Engineer: The target is a type II toxin-antitoxin system HigB family toxin from Hyphomicrobiales: MIVIDRRVLQEFVDSLDEMGVQLAASSALSAWMEEVGRASWTSIGEVKSLYPTARTLSGEHIVFNILGTDYCLDVKVDFEKGIVWTKWIGTPDEHNRTYGTGN

The starting antibody Fv, numbered sequentially along each chain, is: VH: EVQLVQSGAEVKKPGESLRISCKGSGYTLTTGFVEWVRQMPGKGLEWMGDIFLKKLKTNYSPSFQGHVTISADKSISTAYLQWSSLKASDTAMYYCARLQSIDDDPNIYWGQGTLVTVSS VL: DIVMTQTPLSLPVTPGEPASISCKSSQSLFSERLKMNGVTWYLQKPGQSPQLLIYWATIRASGVPDRFSGSGSGTDFTLKISRVEAEDVGVYYCQNLLKGPYTFGQGTKLEIK

Backbone model:
């Protein structure tokens, strides 16, 4: 898969107010991006078998856990083109507000 | 890739003011942290403080609180370390450091250092 | 402030032999939130800026050879070099990155004897 719009991930890491947490988040996201970059996902079912804690929203959106349950990463997946588009990352509480309102 | 370029070596007298700089290239220094570290001649590393660029909020080591000022100008991607009145004991190498871009593998990027010599 | 105490301060080593550096903190560096320990290790080679070796006690930074490993928990941490090479010469520092002020250990000078 190809991960695009990675600026969302950089802005998130830079927004964290503890340098140790920034480094931990950067490490977790780097591992996720490397794993996804090697992957050739064909379906949501395949993704959930590889990432049992991942959640699906609206059929095209998948939400991954980052640093345990501290943060969630919302992506849109194009299985035909092999593209993972990073849409949003933050706390689960922020995600519930952001996804539900679009603001 | 982010690179940190520090201002050149300084030779000063006690009581003089000084501001040294740490300029980022690549992505802008508008968010994240910039750390400052002192190394006295023949001595170890000492954490001086940092600035959280999103809020321009500073944190200082108690040893440096009130003696130095950390600041930044995000419009030119530059962080600063400043003394209003230098002491001979301020003679040291000064490093800035920052977390590397997420486009690279996780790491901490260090400037080349600025040698400050304060002699009477 | 969290005091970081390194031992030994000087470490002469024969090339090809293992090396071990201890770092003890005055308070626990365990993050209950992250379930990890906020200790970093650096190498400063002669005439160079410091470079990151290990972060969160056990994670190697990119480009760091796998002969370097970090271990420990709570207040006791160790950096190991399984087989010292000539390029490993320099001063090693541990640092608290859990809680500000982010204090360093005194440094351990590794030399080839």
């Amino acid at each position: 898969m190809i991960v695009i719009d990675r600026r969302v991930l950089q802005e998130f890491v830079d927004s964290l107010d503890e340098m140790g947490v920034q480094l931990a988040a950067s490490s977790a996201l780097s591992a996720w991006m490397e794993e996804v970059g090697r992957a050739s996902w064909t379906s949501i079912g395949e993704v959930k078998s590889l990432y049992p804690t991942a959640r699906t929203l609206s059929g095209e959106h998948i939400v991954f856990n980052i640093l345990g349950t501290d943060y969630c990463l919302d992506v849109k997946v194009d299985f035909e083109k092999g593209i993972v588009w990073t849409k949003w990352i933050g706390t689960p509480d922020e995600h519930n507000r952001t996804y539900g309102t679009g603001n | 890739e982010v690179q940190l370029v520090q201002s050149g070596a300084e030779v000063k007298k006690p009581g003089e003011s000084l501001r040294i700089s740490c300029k980022g290239s690549g992505y802008t220094l508008t968010t994240g942290f910039v750390e400052w570290v002192r190394q006295m001649p023949g001595k170890g590393l000492e954490w001086m403080g940092d600035i959280f660029l999103k809020k321009l909020k500073t944190n200082y080591s108690p040893s440096f609180q009130g003696h130095v000022t950390i600041s930044a100008d995000k419009s030119i991607s530059t962080a600063y370390l400043q003394w209003s009145s230098l002491k001979a004991s301020d003679t040291a190498m000064y490093y800035c450091a920052r977390l590397q871009s997420i486009d690279d593998d996780p790491n901490i990027y260090w400037g080349q250092g600025t040698l400050v010599t304060v002699s009477s | 402030d969290i005091v970081m105490t390194q031992t030994p301060l000087s470490l002469p080593v024969t090339p090809g032999e293992p090396a071990s550096i201890s770092c003890k903190s005055s308070q626990s560096l365990f993050s209950e939130r992250l379930k990890m320990n906020g200790v970093t290790w650096y190498l400063q080679k002669p005439g160079q800026s410091p470079q990151l070796l290990i972060y969160w006690a056990t994670i190697r930074a990119s480009g760091v050879p796998d002969r370097f490993s970090g271990s420990g928990s709570g207040t006791d941490f160790t950096l190991k070099i399984s087989r010292v090479e000539a390029e490993d010469v320099g001063v090693y520092y541990c640092q608290n990155l859990l809680k500000g002020p982010y204090t360093f250990g005194q440094g351990t000078k590794l030399e080839i004897k």

Analyst: All structures and outcomes here are computed rather than measured, so real binding may differ.

Engineer: Does VL R33G weaken or strengthen the binder's grip?

Analyst: It is predicted to weaken it. The CDR-L1 arginine forms a salt bridge with target D70 and a hydrogen bond to Y71, whereas glycine only grazes target L67 and G68. The pose shifts, and VH loses its polar bonds to target D14.

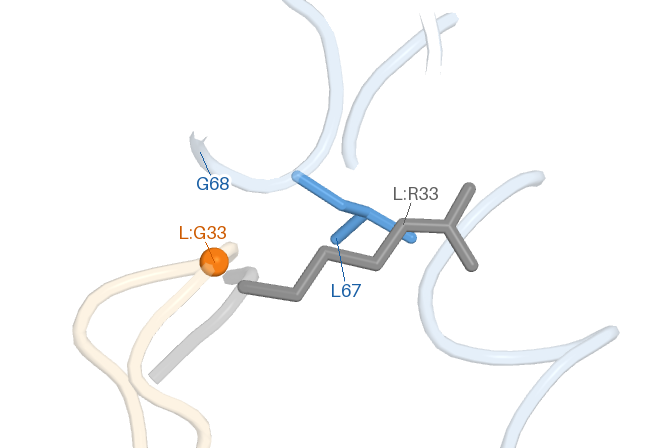
VL R33G by target L67 and G68, with the old side chain gray, the new residue orange and target residues blue. Throughout, dashed lines are the polar contacts of just the one model drawn; the discussion ignores those that don't recur across predictions.

Engineer: Would VH G32Y with VH P106G mature affinity?

Analyst: No, predicted affinity erodes sharply. In the incumbent, VH G32 bonds backbone to backbone with target D14, and VH P106 rests on target S26, S27 and S30. The variant cannot be placed reliably, and neither substitution can be blamed alone.

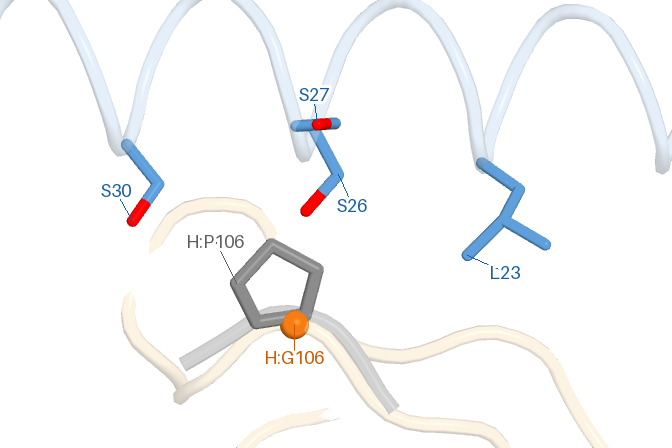
VH P106G overlaid on the earlier pose, by target L23, S26, S27 and S30.

Engineer: Is VH E35L predicted to strengthen or weaken binding?

Analyst: Neither; predicted binding stays about the same. Both side chains lie against target M19. A few contacts form elsewhere while two polar bonds to target D14 disappear, perhaps an even trade. The starting design remains the incumbent.

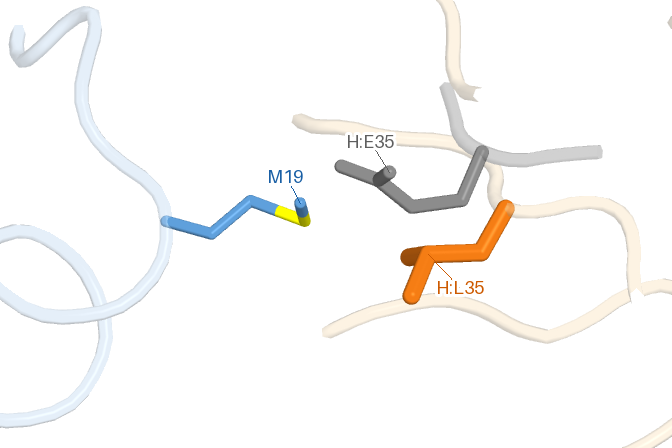
VH E35L beside target M19.

Engineer: True or false: VH T31N with VH D104L binds less tightly than the incumbent.

Analyst: False; it is expected to bind far more tightly and becomes the incumbent. VH D104, in CDR-H3, has no stable contact, but leucine settles against target L9 and L29, and its backbone bonds to target Q10 and S26. VH N31 engages target D14 much as threonine does. Covering those nonpolar helix residues plausibly explains the gain, though the pairing leaves the credit uncertain.

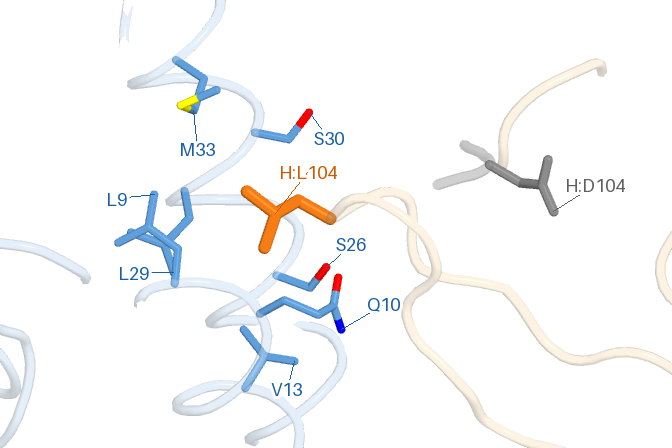
VH D104L among target L9, Q10, S26 and L29.

Engineer: Would VH N31Y with VL L34E make the binder better?

Analyst: Probably not; it looks far worse in the prediction. Tyrosine loses the hydrogen bond to target D14. Glutamate replaces a leucine touching target V21 and L67, bringing negative charge near target D70, whose salt bridge with VL R33 breaks. Repulsion may contribute.

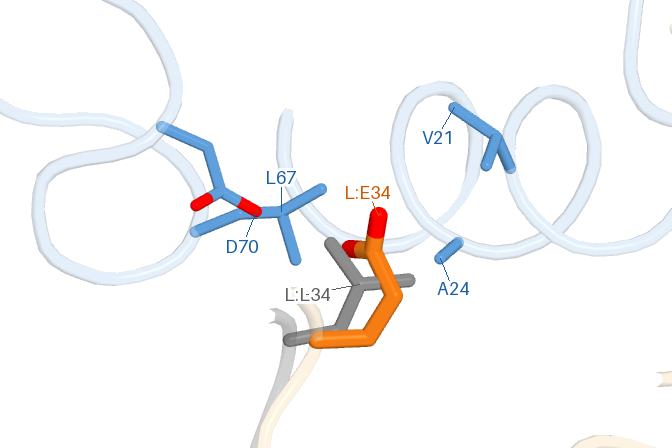
VL L34E near target V21, L67 and D70.

Engineer: Does VH N31K with VH L104Y loosen or tighten the grip?

Analyst: It loosens the modelled grip. Lysine scarcely reaches target D14. Tyrosine contacts target R6 and M33 instead of L9 and L29, and its backbone bonds to target S30 instead of Q10 and S26. Either change could be costly.

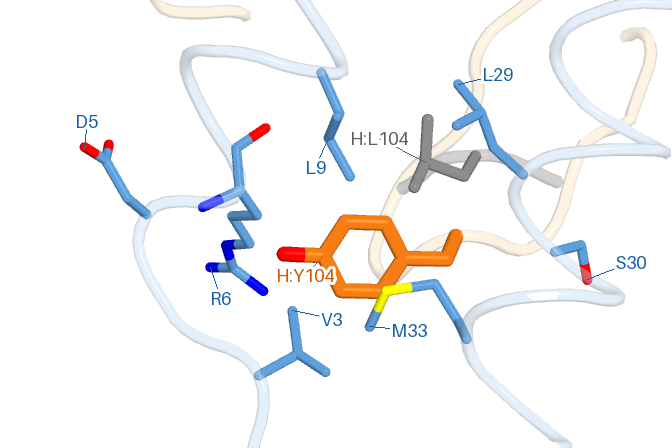
VH L104Y among target R6, L9, L29 and M33.

Engineer: Is VH P106S an affinity-maturing substitution?

Analyst: No, computed affinity falls. Proline lies along target L23, S26 and S27. Serine hydrogen-bonds to the last two, but VH L104 loses its backbone bond to target Q10. Proline may supply both a snug surface and the rigidity that positions CDR-H3.

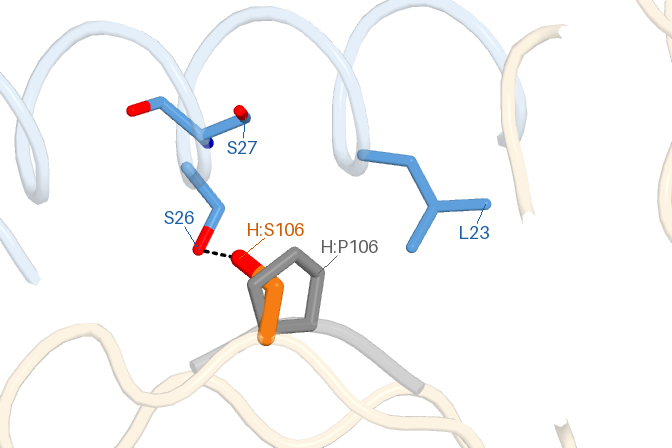
VH P106S beside target L23, S26 and S27.

Engineer: Should VH L99P with VH L104F strengthen or weaken binding?

Analyst: It is predicted to weaken it. VH L99 spans target M19, Q22 and L23, while proline keeps only M19. Phenylalanine retains target L9 and L29 and reaches M33, but loses the backbone bonds to target Q10 and S26. Its broader contact does not rescue the pair.

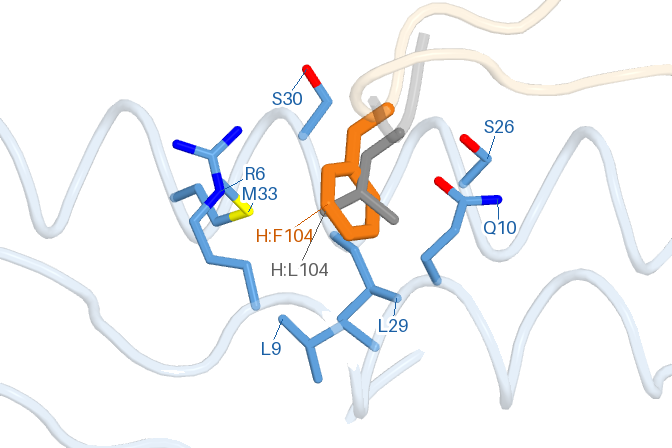
VH L104F among target L9, Q10, L29 and M33.

Engineer: True or false: VH I102Q with VL I59V binds less tightly than the incumbent.

Analyst: True, according to the prediction. VH I102 only brushes target Q10, and glutamine finds no lasting partner. Either residue at VL 59 just skims target S27. These contacts explain little, though elsewhere VH D50 and VH L99 leave target M19, and VH S101 loses its backbone bond to target Q10.

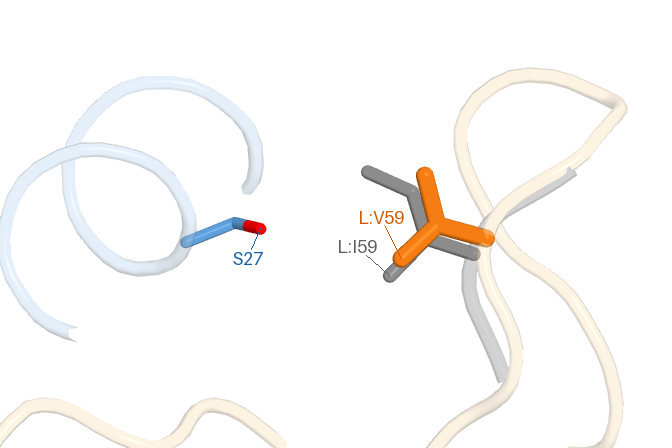
VL I59V near target S27.

Engineer: Would VL R33L improve the binder?

Analyst: Probably not; predicted binding is weaker. Leucine rests against target L67 and D70 but cannot reproduce arginine's salt bridges to target E18 and D70 or its hydrogen bond to Y71. A nonpolar side chain may suit this acidic patch poorly.

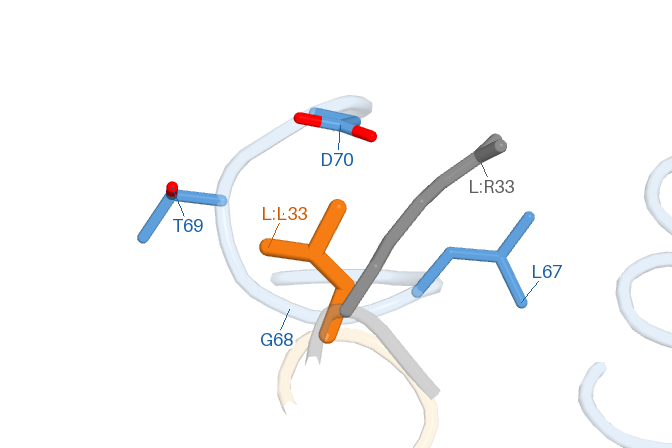
VL R33L beside target L67 and D70.

Engineer: What does VH L104T with VL R33M do to the grip?

Analyst: The expected grip weakens greatly. The variant removes both the leucine covering target L9 and L29 and the arginine pairing with target E18 and D70. No dependable pose emerges, so the new contacts are unknown.

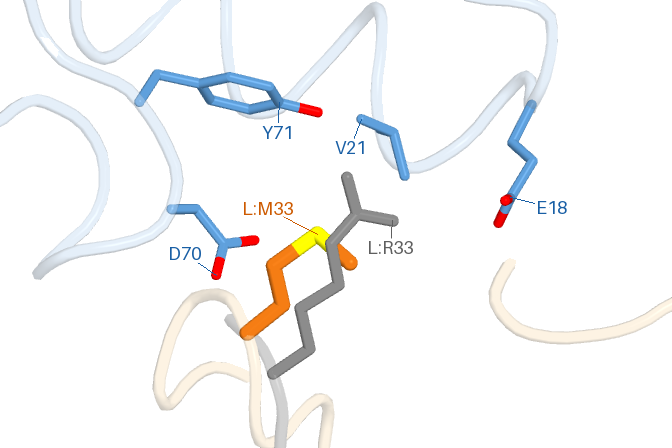
VL R33M overlaid on the earlier pose, by target E18, V21, D70 and Y71.

Engineer: Would VH Q100V count as affinity maturation?

Analyst: Yes, predicted affinity rises, and this variant becomes the incumbent. Both glutamine and valine make only glancing contact with target Q22, and VH L99 loses its contact with that residue. The contacts do not explain the gain.

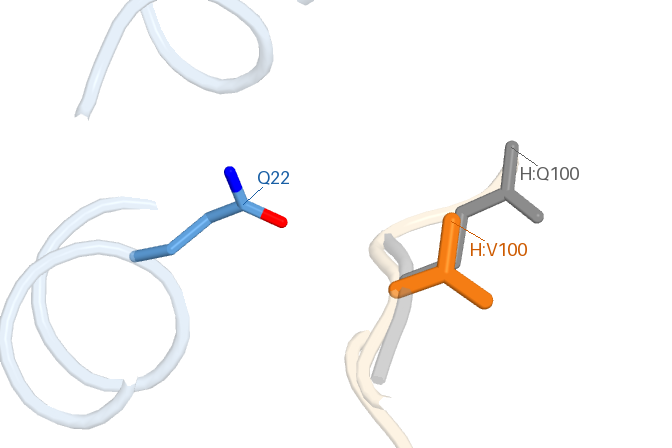
VH Q100V near target Q22.

Engineer: Is VH P106E expected to strengthen or weaken binding?

Analyst: It is expected to weaken it greatly. Glutamate still touches target L23 and S26 and adds hydrogen bonds to S27, but VH L104 loses its backbone bond to target S26. As with serine, new polar bonds seem a poor exchange for proline's hold on the loop.

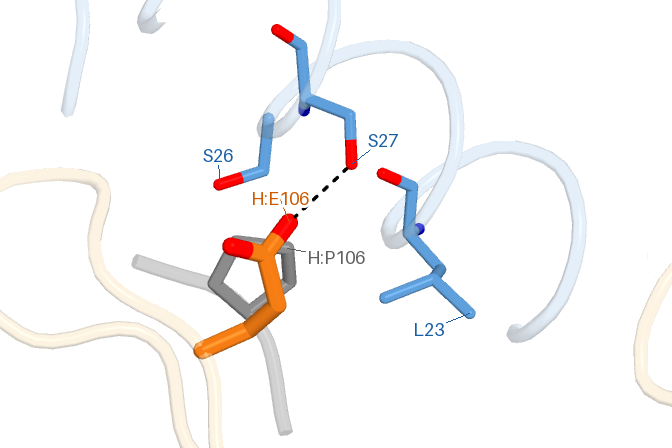
VH P106E beside target L23, S26 and S27.

Engineer: True or false: VH N31Y with VH L99T binds less tightly than the incumbent.

Analyst: True, modelled binding is looser. Tyrosine still meets target D14, and threonine still meets target M19 and L23, so the contacts reveal no clear cause. The smaller, more polar threonine may cover that nonpolar pair less well.

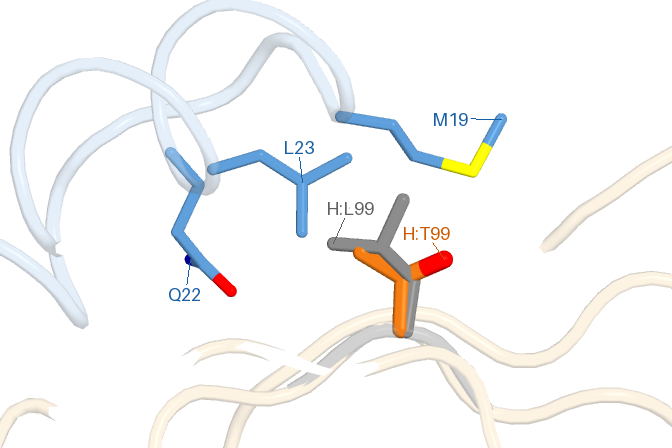
VH L99T beside target M19, Q22 and L23.

Engineer: Would VH S101N make a better binder?

Analyst: Probably not; the prediction is far worse. Serine hydrogen-bonds to target S26 and, through its backbone, to target Q10. Asparagine makes neither bond, and VH L104 also loses its bond to target Q10. The larger side chain may not fit this close to the helices.

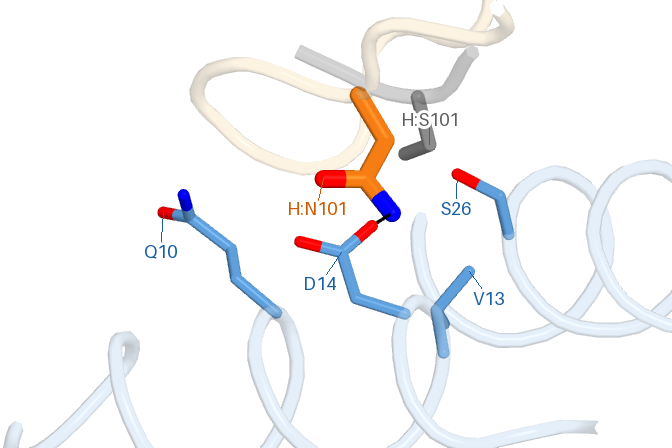
VH S101N among target Q10, V13, D14 and S26.

Engineer: Does VL R33K with VL L97Y weaken or strengthen the grip?

Analyst: Neither; the predicted grip is essentially unchanged, and the incumbent stays. Lysine touches target D70 without arginine's salt bridges or hydrogen bond. Tyrosine, in CDR-L3, presses against target M19, G20 and L23, which leucine hardly reaches. The effects may cancel, or both may be small.

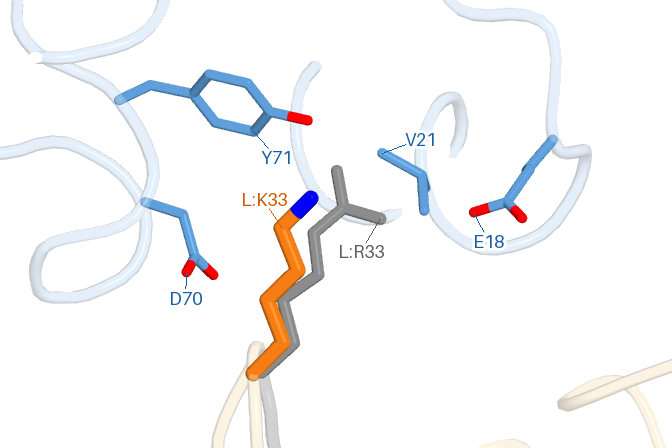
VL R33K near target E18, V21, D70 and Y71.

Engineer: Does VL R33N mature affinity?

Analyst: No, computed affinity stays flat, so arginine is retained. Asparagine only grazes target L67 and D70, giving up both salt bridges and the bond to target Y71. Those bonds therefore look dispensable here. Polarity may matter more than charge, although glycine and leucine are judged against earlier incumbents.

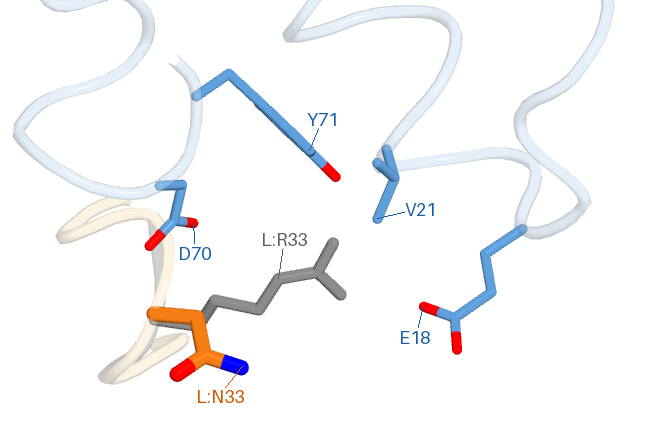
VL R33N near target E18, V21, D70 and Y71.

Engineer: On the current incumbent, is VH E35L predicted to strengthen or weaken binding?

Analyst: It is predicted to strengthen it, and the substitution is kept. Leucine contacts target M19 as glutamate does. VH S101 gains a hydrogen bond to target Q10, while VL Y55 loses one to target S27. Leucine is a natural partner for methionine, but the same substitution is neutral in the starting design, so its benefit apparently depends on the intervening changes.

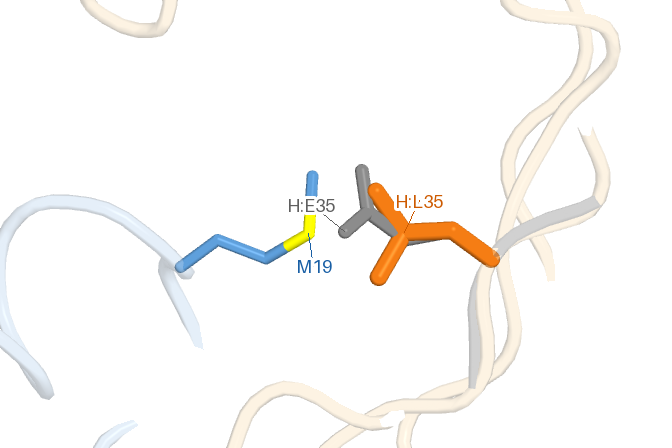
VH E35L beside target M19.

Engineer: Which design is best overall?

Analyst: The one carrying VH T31N, E35L, Q100V and D104L, with VL unchanged. It is predicted to bind far better than the start, with a confidently modelled interface: VH: EVQLVQSGAEVKKPGESLRISCKGSGYTLTNGFVLWVRQMPGKGLEWMGDIFLKKLKTNYSPSFQGHVTISADKSISTAYLQWSSLKASDTAMYYCARLVSIDLDPNIYWGQGTLVTVSS VL: DIVMTQTPLSLPVTPGEPASISCKSSQSLFSERLKMNGVTWYLQKPGQSPQLLIYWATIRASGVPDRFSGSGSGTDFTLKISRVEAEDVGVYYCQNLLKGPYTFGQGTKLEIK

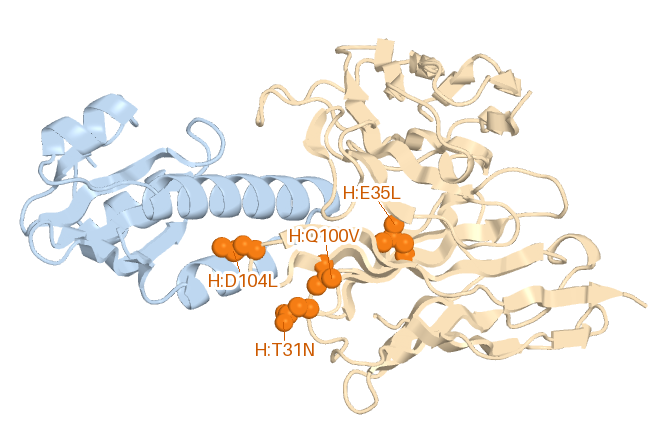
The final complex, with the target pale blue, the binder pale orange and side chains that differ from the start as orange spheres.

Engineer: What does this target want from a binder?

Analyst: The predictions favor a CDR-H3 fitted closely to the target's helices: leucine at VH 104 against target L9 and L29, a small serine at VH 101 bonding to target Q10 and S26, and proline at VH 106 along target L23, S26 and S27. Valine is favored at VH 100 despite little contact.

They also favor largely nonpolar surroundings for target M19, including VH F33, L35 and L99. VH N31 meets target D14, while VL Y55 and W56 cover the target helix from G20 to S27. Near target D70, VL 33 fares best with a polar side chain, such as arginine or asparagine.

They argue against replacing VH P106 merely to add hydrogen bonds, enlarging VH S101, or putting glycine or leucine at VL 33. Aromatics at VH 104, proline or threonine at VH 99, bulky residues at VH 31 and an acid at VL 34 also look unfavorable, though that evidence comes only from paired substitutions.